A phenylalanine, the lone aromatic residue in a largely helical patch, sat beside two leucines and a group of charged side chains at this binding site. The target was a carboxymuconolactone decarboxylase family protein from Salinimicrobium.

Target sequence: MEEKIQHSKFTLCAIKGIQELDNCLDHCTIERSLLELIKLRASQIYDCEQCREMHTREARTTGYTLQRLFALKNWRESDEFNDREKAALAWTEAITSSSRQAAVDILHDDIRKIFDEQELVAITMAVTTVDSWSRLSLTVRSFEDLADVGE

Starting minibinder, 90 residues: MSLLERLEKKLEKVKKDFTADNVIDAAEEVADVKYNDDEDEEPYKDNEFFYEFADYIEEMVINEADPEDKVEEALERLTKFYEKVKEEYQ

Folding the sequences together gives this model.
Amino acid sequence: MEEKIQHSKFTLCAIKGIQELDNCLDHCTIERSLLELIKLRASQIYDCEQCREMHTREARTTGYTLQRLFALKNWRESDEFNDREKAALAWTEAITSSSRQAAVDILHDDIRKIFDEQELVAITMAVTTVDSWSRLSLTVRSFEDLADVGE
Amino acid sequence: MSLLERLEKKLEKVKKDFTADNVIDAAEEVADVKYNDDEDEEPYKDNEFFYEFADYIEEMVINEADPEDKVEEALERLTKFYEKVKEEYQ
Repeated sequence: MEEKIQHSKFTLCAIKGIQELDNCLDHCTIERSLLELIKLRASQIYDCEQCREMHTREARTTGYTLQRLFALKNWRESDEFNDREKAALAWTEAITSSSRQAAVDILHDDIRKIFDEQELVAITMAVTTVDSWSRLSLTVRSFEDLADVGE
Repeated sequence: MSLLERLEKKLEKVKKDFTADNVIDAAEEVADVKYNDDEDEEPYKDNEFFYEFADYIEEMVINEADPEDKVEEALERLTKFYEKVKEEYQ
């Protein structure tokens, strides 16, 4: 018989808080497919296995082909992504960079030509949500149990 | 056309022209099983071995390692998968 891991009330509260941040993205104007592409790229950057598996499935479900996603790690050199997608990916990498203030300062004006402020907040929040899950999964050794908490 | 026949055709194309695009195209036939409700796929779709391999090949191709280095590995895995399925489902 397999025992379930029990989480403290605080751990459950934290998990639900992250889920609510993610749920806010349902109210933004950015297309679901782009949000899932962003989350998948962030999952790769943070090296979060469960995040990668989940967001691969979600990106595929929204219509990204295997051929296009094969190119995601090298998106700058690829013709598989349009200017809007590349802008979102560039922003994702900028805000996750160890030199993020400098990277953001370089990109901000060009990105604002493509995304308005609300859209850019949504992209940033999508990345932040993945970052949060990734960090929490390092702390709680069973990431699968974290996914089950929101039953 | 069945999944096995489509995969066979794609693997034959890879033999004639070994490129990343052709290998990924073959991999997509298997990976798409998870997302396709086509009744022609039904015997393969309910098989847990198919679903586990579809998950495996998709994750490897998209997320693991440098994609250029994994194309040969993907082809090797797809070929072994095809031969196993062909033997069992004839």

All structures and mutation effects were inferred from computational predictions, and none was measured.

At the start, binder helices 2 and 4 supplied most contacts. The binder's Ile24 and Val61 lay against target Leu66 and Phe70, while its Glu28, Asp32 and Glu58 formed salt bridges with target Arg60.

The first step made E28D, a variant predicted to bind more strongly. Though one carbon shorter, binder Asp28 in helix 2 still paired with target Arg60, touched target Leu66 and hydrogen-bonded to its backbone. The binder shifted, giving up salt bridges from its Asp32 and Glu59 but bringing its Ile57 onto target Leu66 and its Met60 onto target Phe70. That nonpolar packing may explain the gain. This became the running best.

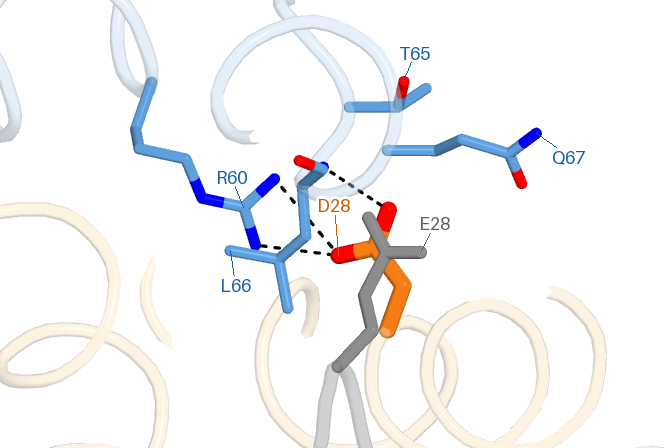
E28D is shown with the old side chain gray, the new one orange, and target Arg60, Thr65, Leu66 and Gln67 blue. Dashes in these pictures mark polar contacts in a single prediction; a bond that most other predictions lack is treated as absent in the text.

Given A31V, E59R and M60L, the model expected greatly diminished binding. Binder Val31 reached target Leu66, and binder Arg59 paired with target Glu49 and Glu53, but binder position 60 lost its hold on target Phe70. New salt bridges did not ensure improvement, and no single mutation could be blamed.

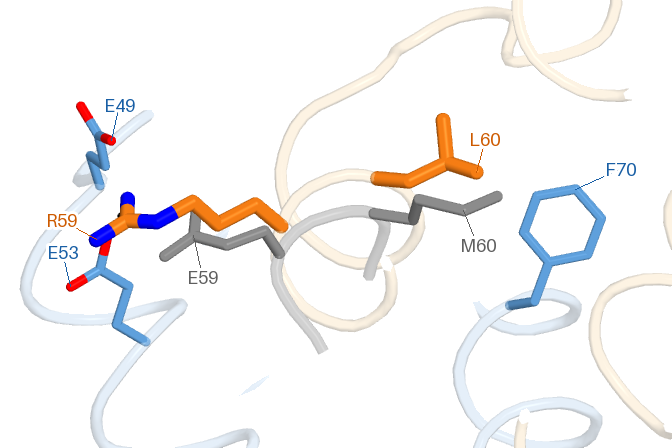
E59R and M60L are shown with target Glu49, Glu53 and Phe70.

The predicted effect of Y35F, I57G and P67V on binding was strongly negative. The original residues had rested against target Arg60, Leu66 and Phe70, respectively, and the variant could not be placed reliably. Glycine may have loosened binder helix 4, but its effect was not isolated.

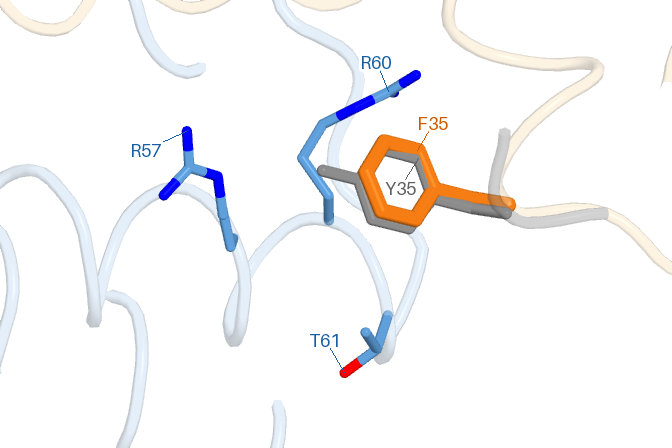
Y35F is shown with target Arg57, Arg60 and Thr61.

The mutant carrying I24V, M60L and K70E was computed to be affinity-enhancing. Binder Val24 kept isoleucine's contacts with target Leu66, Gln67 and Phe70, and this time binder Leu60 stayed on that phenylalanine. Binder position 70 had no lasting contact before or after. Elsewhere, binder Glu64 lost its packing against target Lys73 but also a close approach to target Asp47, perhaps easing repulsion. All three mutations joined E28D in the running best.

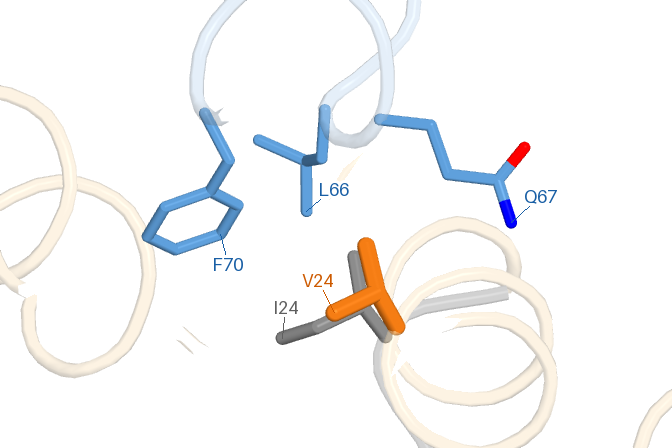
I24V is shown with target Leu66, Gln67 and Phe70.

I'd call the step combining V24A, D25N and D32E a heavy loser for predicted binding. Binder Ala24 lost target Phe70 and only grazed target Leu66 and Gln67, while binder positions 25 and 32 stayed peripheral. Alanine was plausibly too small for this patch, though it was not tested alone.

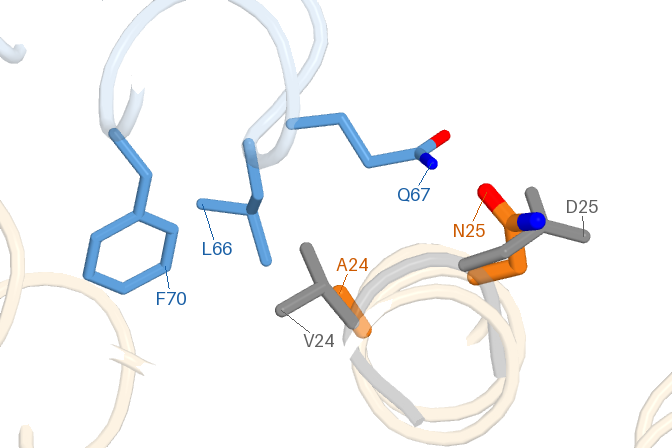
V24A and D25N are shown with target Leu66, Gln67 and Phe70.

Where D66W was made, modelled affinity fell sharply. This binder loop residue traded a salt bridge with target Lys73 for contact with target Phe70, while the binder's Pro67 left that ring and its Glu64 lost contacts too. The bulky indole seemed to cost both a charge pair and its neighbours' fit.

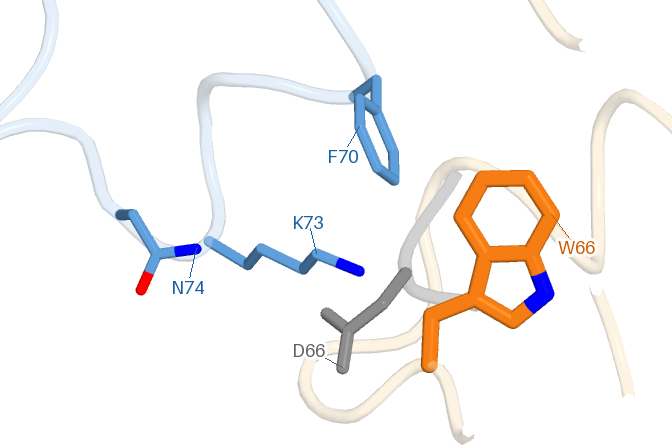
D66W is shown with target Phe70, Lys73 and Asn74.

The variant with A27I, E58L and I62V was predicted to bind far less strongly. Binder Ile27 gained packing on target Leu66, binder Leu58 met target Glu53, Thr56 and Arg57, and the shortened binder Val62 lost target Thr56. Laying leucine across polar side chains may have been costly, as may trimming the isoleucine.

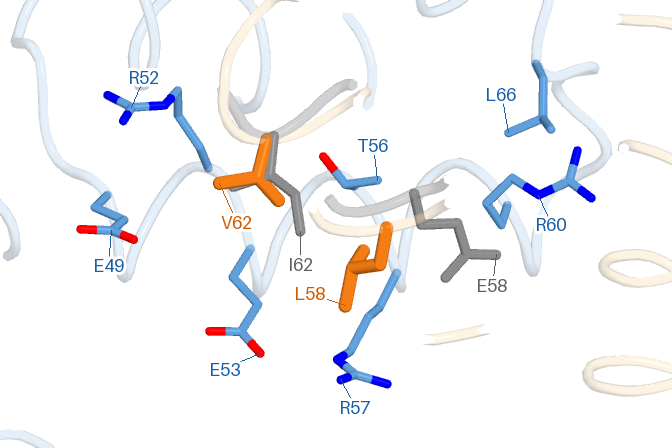
I62V and E58L are shown with target residues including Arg52, Glu53, Thr56 and Arg57.

Given D32Y, the model expected essentially unaltered binding. The binder's aspartate had only brushed target Arg60, whereas tyrosine leaned on it and hydrogen-bonded to its backbone. The added contacts brought no evident benefit, and the mutation was not kept.

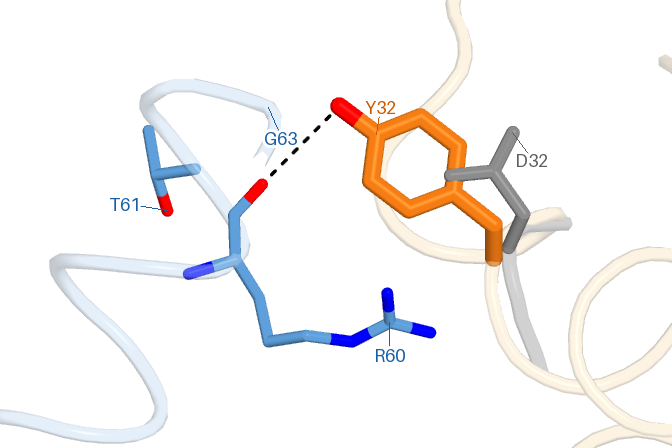
D32Y is shown with target Arg60, Thr61 and Gly63.

The computed effect of V24Q on binding was strongly negative. Binder Gln24 still touched target Gln67 and Phe70 but no longer target Leu66. A polar amide probably suited this greasy spot poorly, which, with the alanine variant, suggested a need for a branched nonpolar side chain.

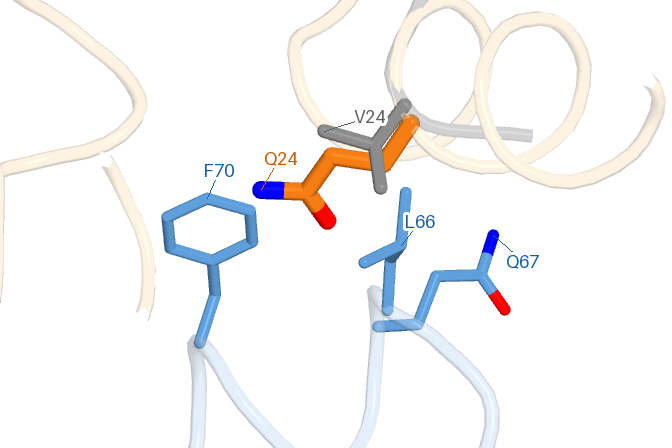
V24Q is shown with target Leu66, Gln67 and Phe70.

Prediction classed the mutant with D21E, Y35R and V61R as severely affinity-reducing. Previously, binder Asp21 had made a backbone hydrogen bond with target Gln67, binder Tyr35 had lain on target Arg60, and binder Val61 had nestled among target Thr56, Leu69 and Phe70. No trustworthy arrangement emerged afterward. Arginines beside a positive charge and in a mostly nonpolar niche were both plausible liabilities.

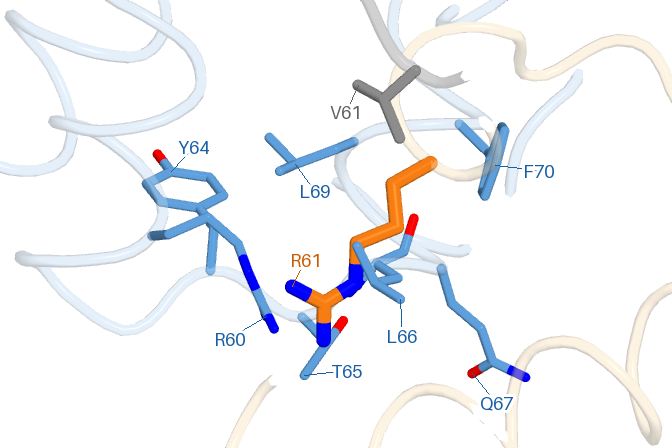
V61R is shown on the earlier design's pose, with target residues including Leu66, Leu69 and Phe70.

I'd call E64G a loser for predicted binding. Glu64, in a binder loop, had touched target Gln44 and Arg52 and formed a salt bridge with the latter. Glycine kept only the backbone hydrogen bond to target Lys73, suggesting that the side chain contributed.

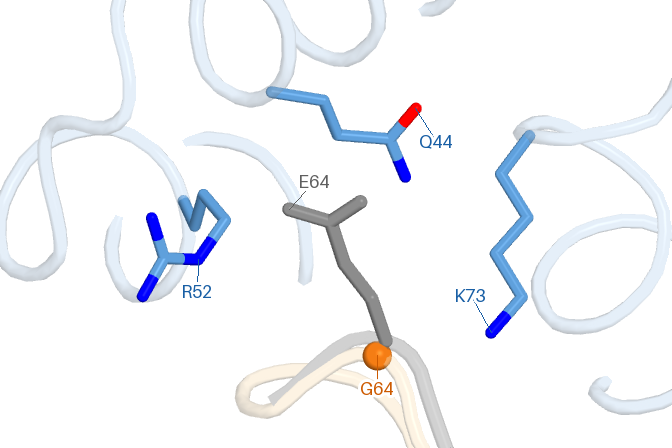
E64G is shown with target Gln44, Arg52 and Lys73.

Where E64L was made, expected affinity dropped steeply. Leucine gave up all of glutamate's contacts for target Phe70, and the binder's Ile57 and Leu60 came off target Leu66 and Phe70. This rearrangement may explain why leucine fared worse than having no side chain.

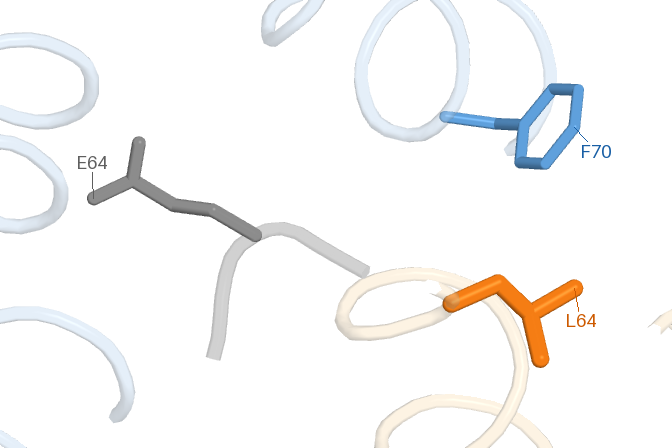
E64L is shown with target Phe70, the old binder laid onto the new pose.

The D25V variant was predicted to bind about as strongly as the running best. Either side chain merely skimmed target Gln67, and a new backbone hydrogen bond from binder Ala31 to target Arg60 made no apparent difference.

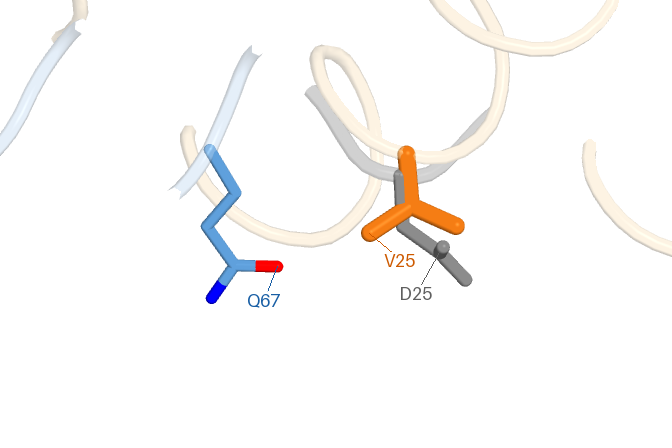
D25V is shown with target Gln67.

Given D25N, the model expected binding to stay much the same. Asparagine lost even the faint contact with target Gln67, so binder position 25 appeared tolerant and an unlikely cause of the earlier loss alongside V24A and D32E. Neither replacement was kept.

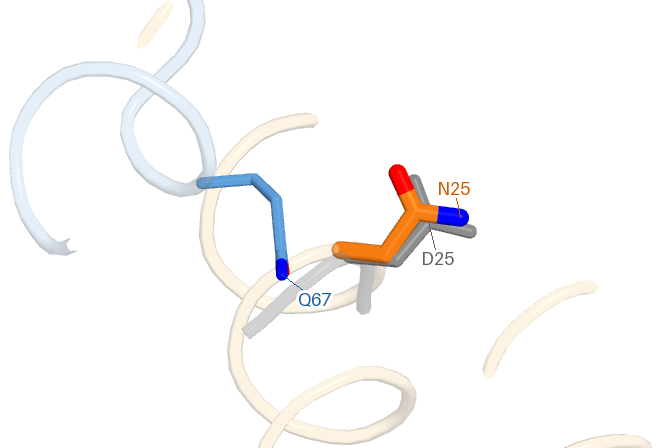
D25N is shown with target Gln67.

The modelled effect of D28M, N63G and E64Y on binding was strongly negative. Binder Asn63 had scarcely reached target Glu49, but the other two mutations removed the acids paired with target Arg60 and Arg52. Losing both may explain why no dependable complex emerged.

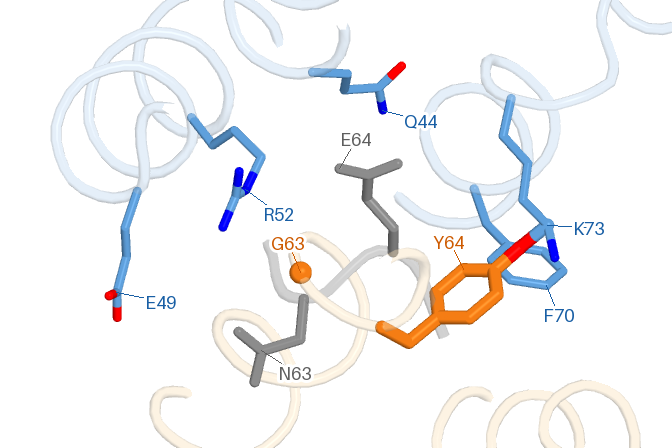
E64Y and N63G are shown with target Gln44, Glu49, Arg52, Phe70 and Lys73.

The mutant with I57F, E58D and E64D was computed to be strongly affinity-reducing. Binder Phe57 stayed on target Leu66, and binder Asp58 gained salt bridges to target Arg57 and Arg60. Binder Asp64 still paired with target Arg52 but lost glutamate's packing and sat near target Asp47. That repulsion was one possible cause among the three changes.

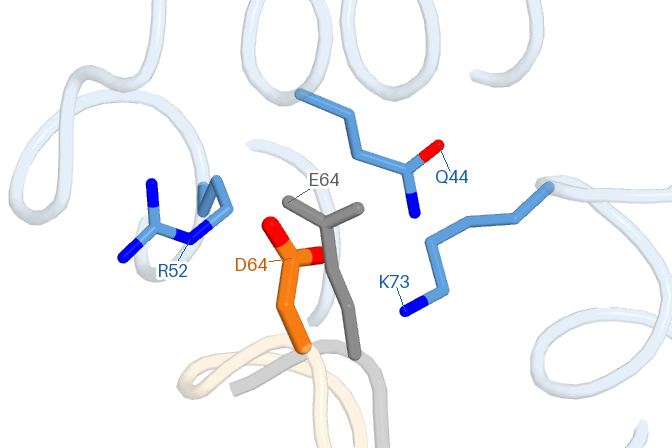
E64D is shown with target Gln44, Arg52 and Lys73.

I'd call the combination of D28E, D40E and E64G a loser for predicted binding. Binder Glu28 retained its links to target Arg60 and Leu66, binder position 40 stayed off the interface, and binder Gly64 again lost target Gln44 and Arg52. The decline resembled that of E64G alone, which could account for it.

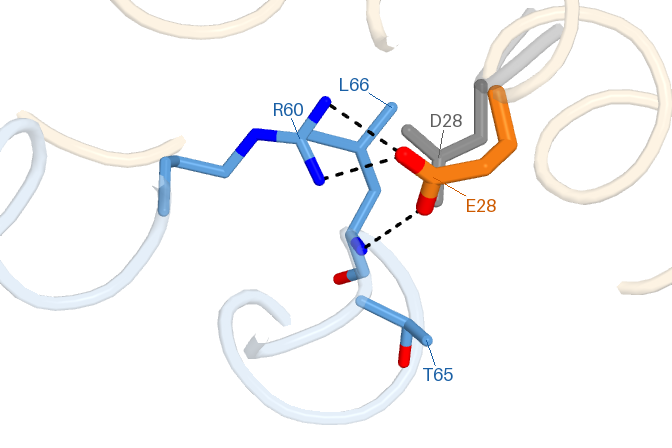
D28E is shown with target Arg60, Thr65 and Leu66.

Where D28N, V61L and E64D were made, predicted affinity plunged. Neutral binder Asn28 held target Leu66 but lost the salt bridge to target Arg60, and binder Asp64 switched its pairing from target Arg52 to Lys73. Binder Leu61 kept valine's partners, although binder Val24 came off target Phe70. Any of these changes could have contributed.

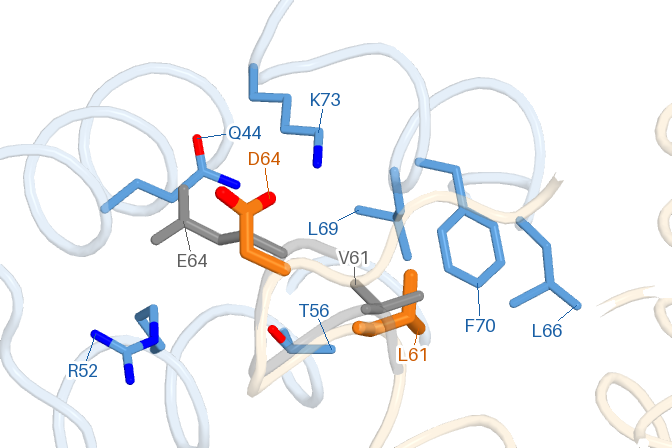
V61L and E64D are shown with target residues including Arg52, Thr56, Leu69, Phe70 and Lys73.

The overall best design carried I24V, E28D, M60L and K70E. Its interface was modelled with confidence, and it was predicted to bind far better than the start.

Final sequence: MSLLERLEKKLEKVKKDFTADNVVDAADEVADVKYNDDEDEEPYKDNEFFYEFADYIEELVINEADPEDEVEEALERLTKFYEKVKEEYQ

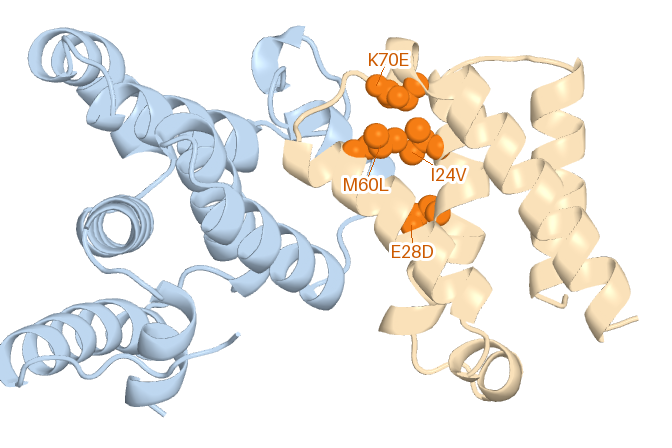
The final complex is shown with the target pale blue, the binder pale orange and the mutated side chains as orange spheres.

The predictions favored moderately sized nonpolar side chains over target Leu66, Leu69 and Phe70, supplied by the binder's Val24, Ile57, Leu60, Val61 and Pro67. Of these, only position 24 was probed alone. Around that core, they favored acids facing the target's basic residues: a short Asp28 for target Arg60, a longer Glu64 for target Arg52, and Asp66 for target Lys73. The binder's Tyr35 and Ile62 added packing against those two arginines, while its positions 25 and 32 tolerated the single mutations tried.

The predictions argued against a polar or probably a tiny residue at binder position 24, against removing the side chain at 64, and against replacing either loop acid with a hydrophobic residue. Contacts gained at the expense of this core and its charge pairs did not improve predicted binding.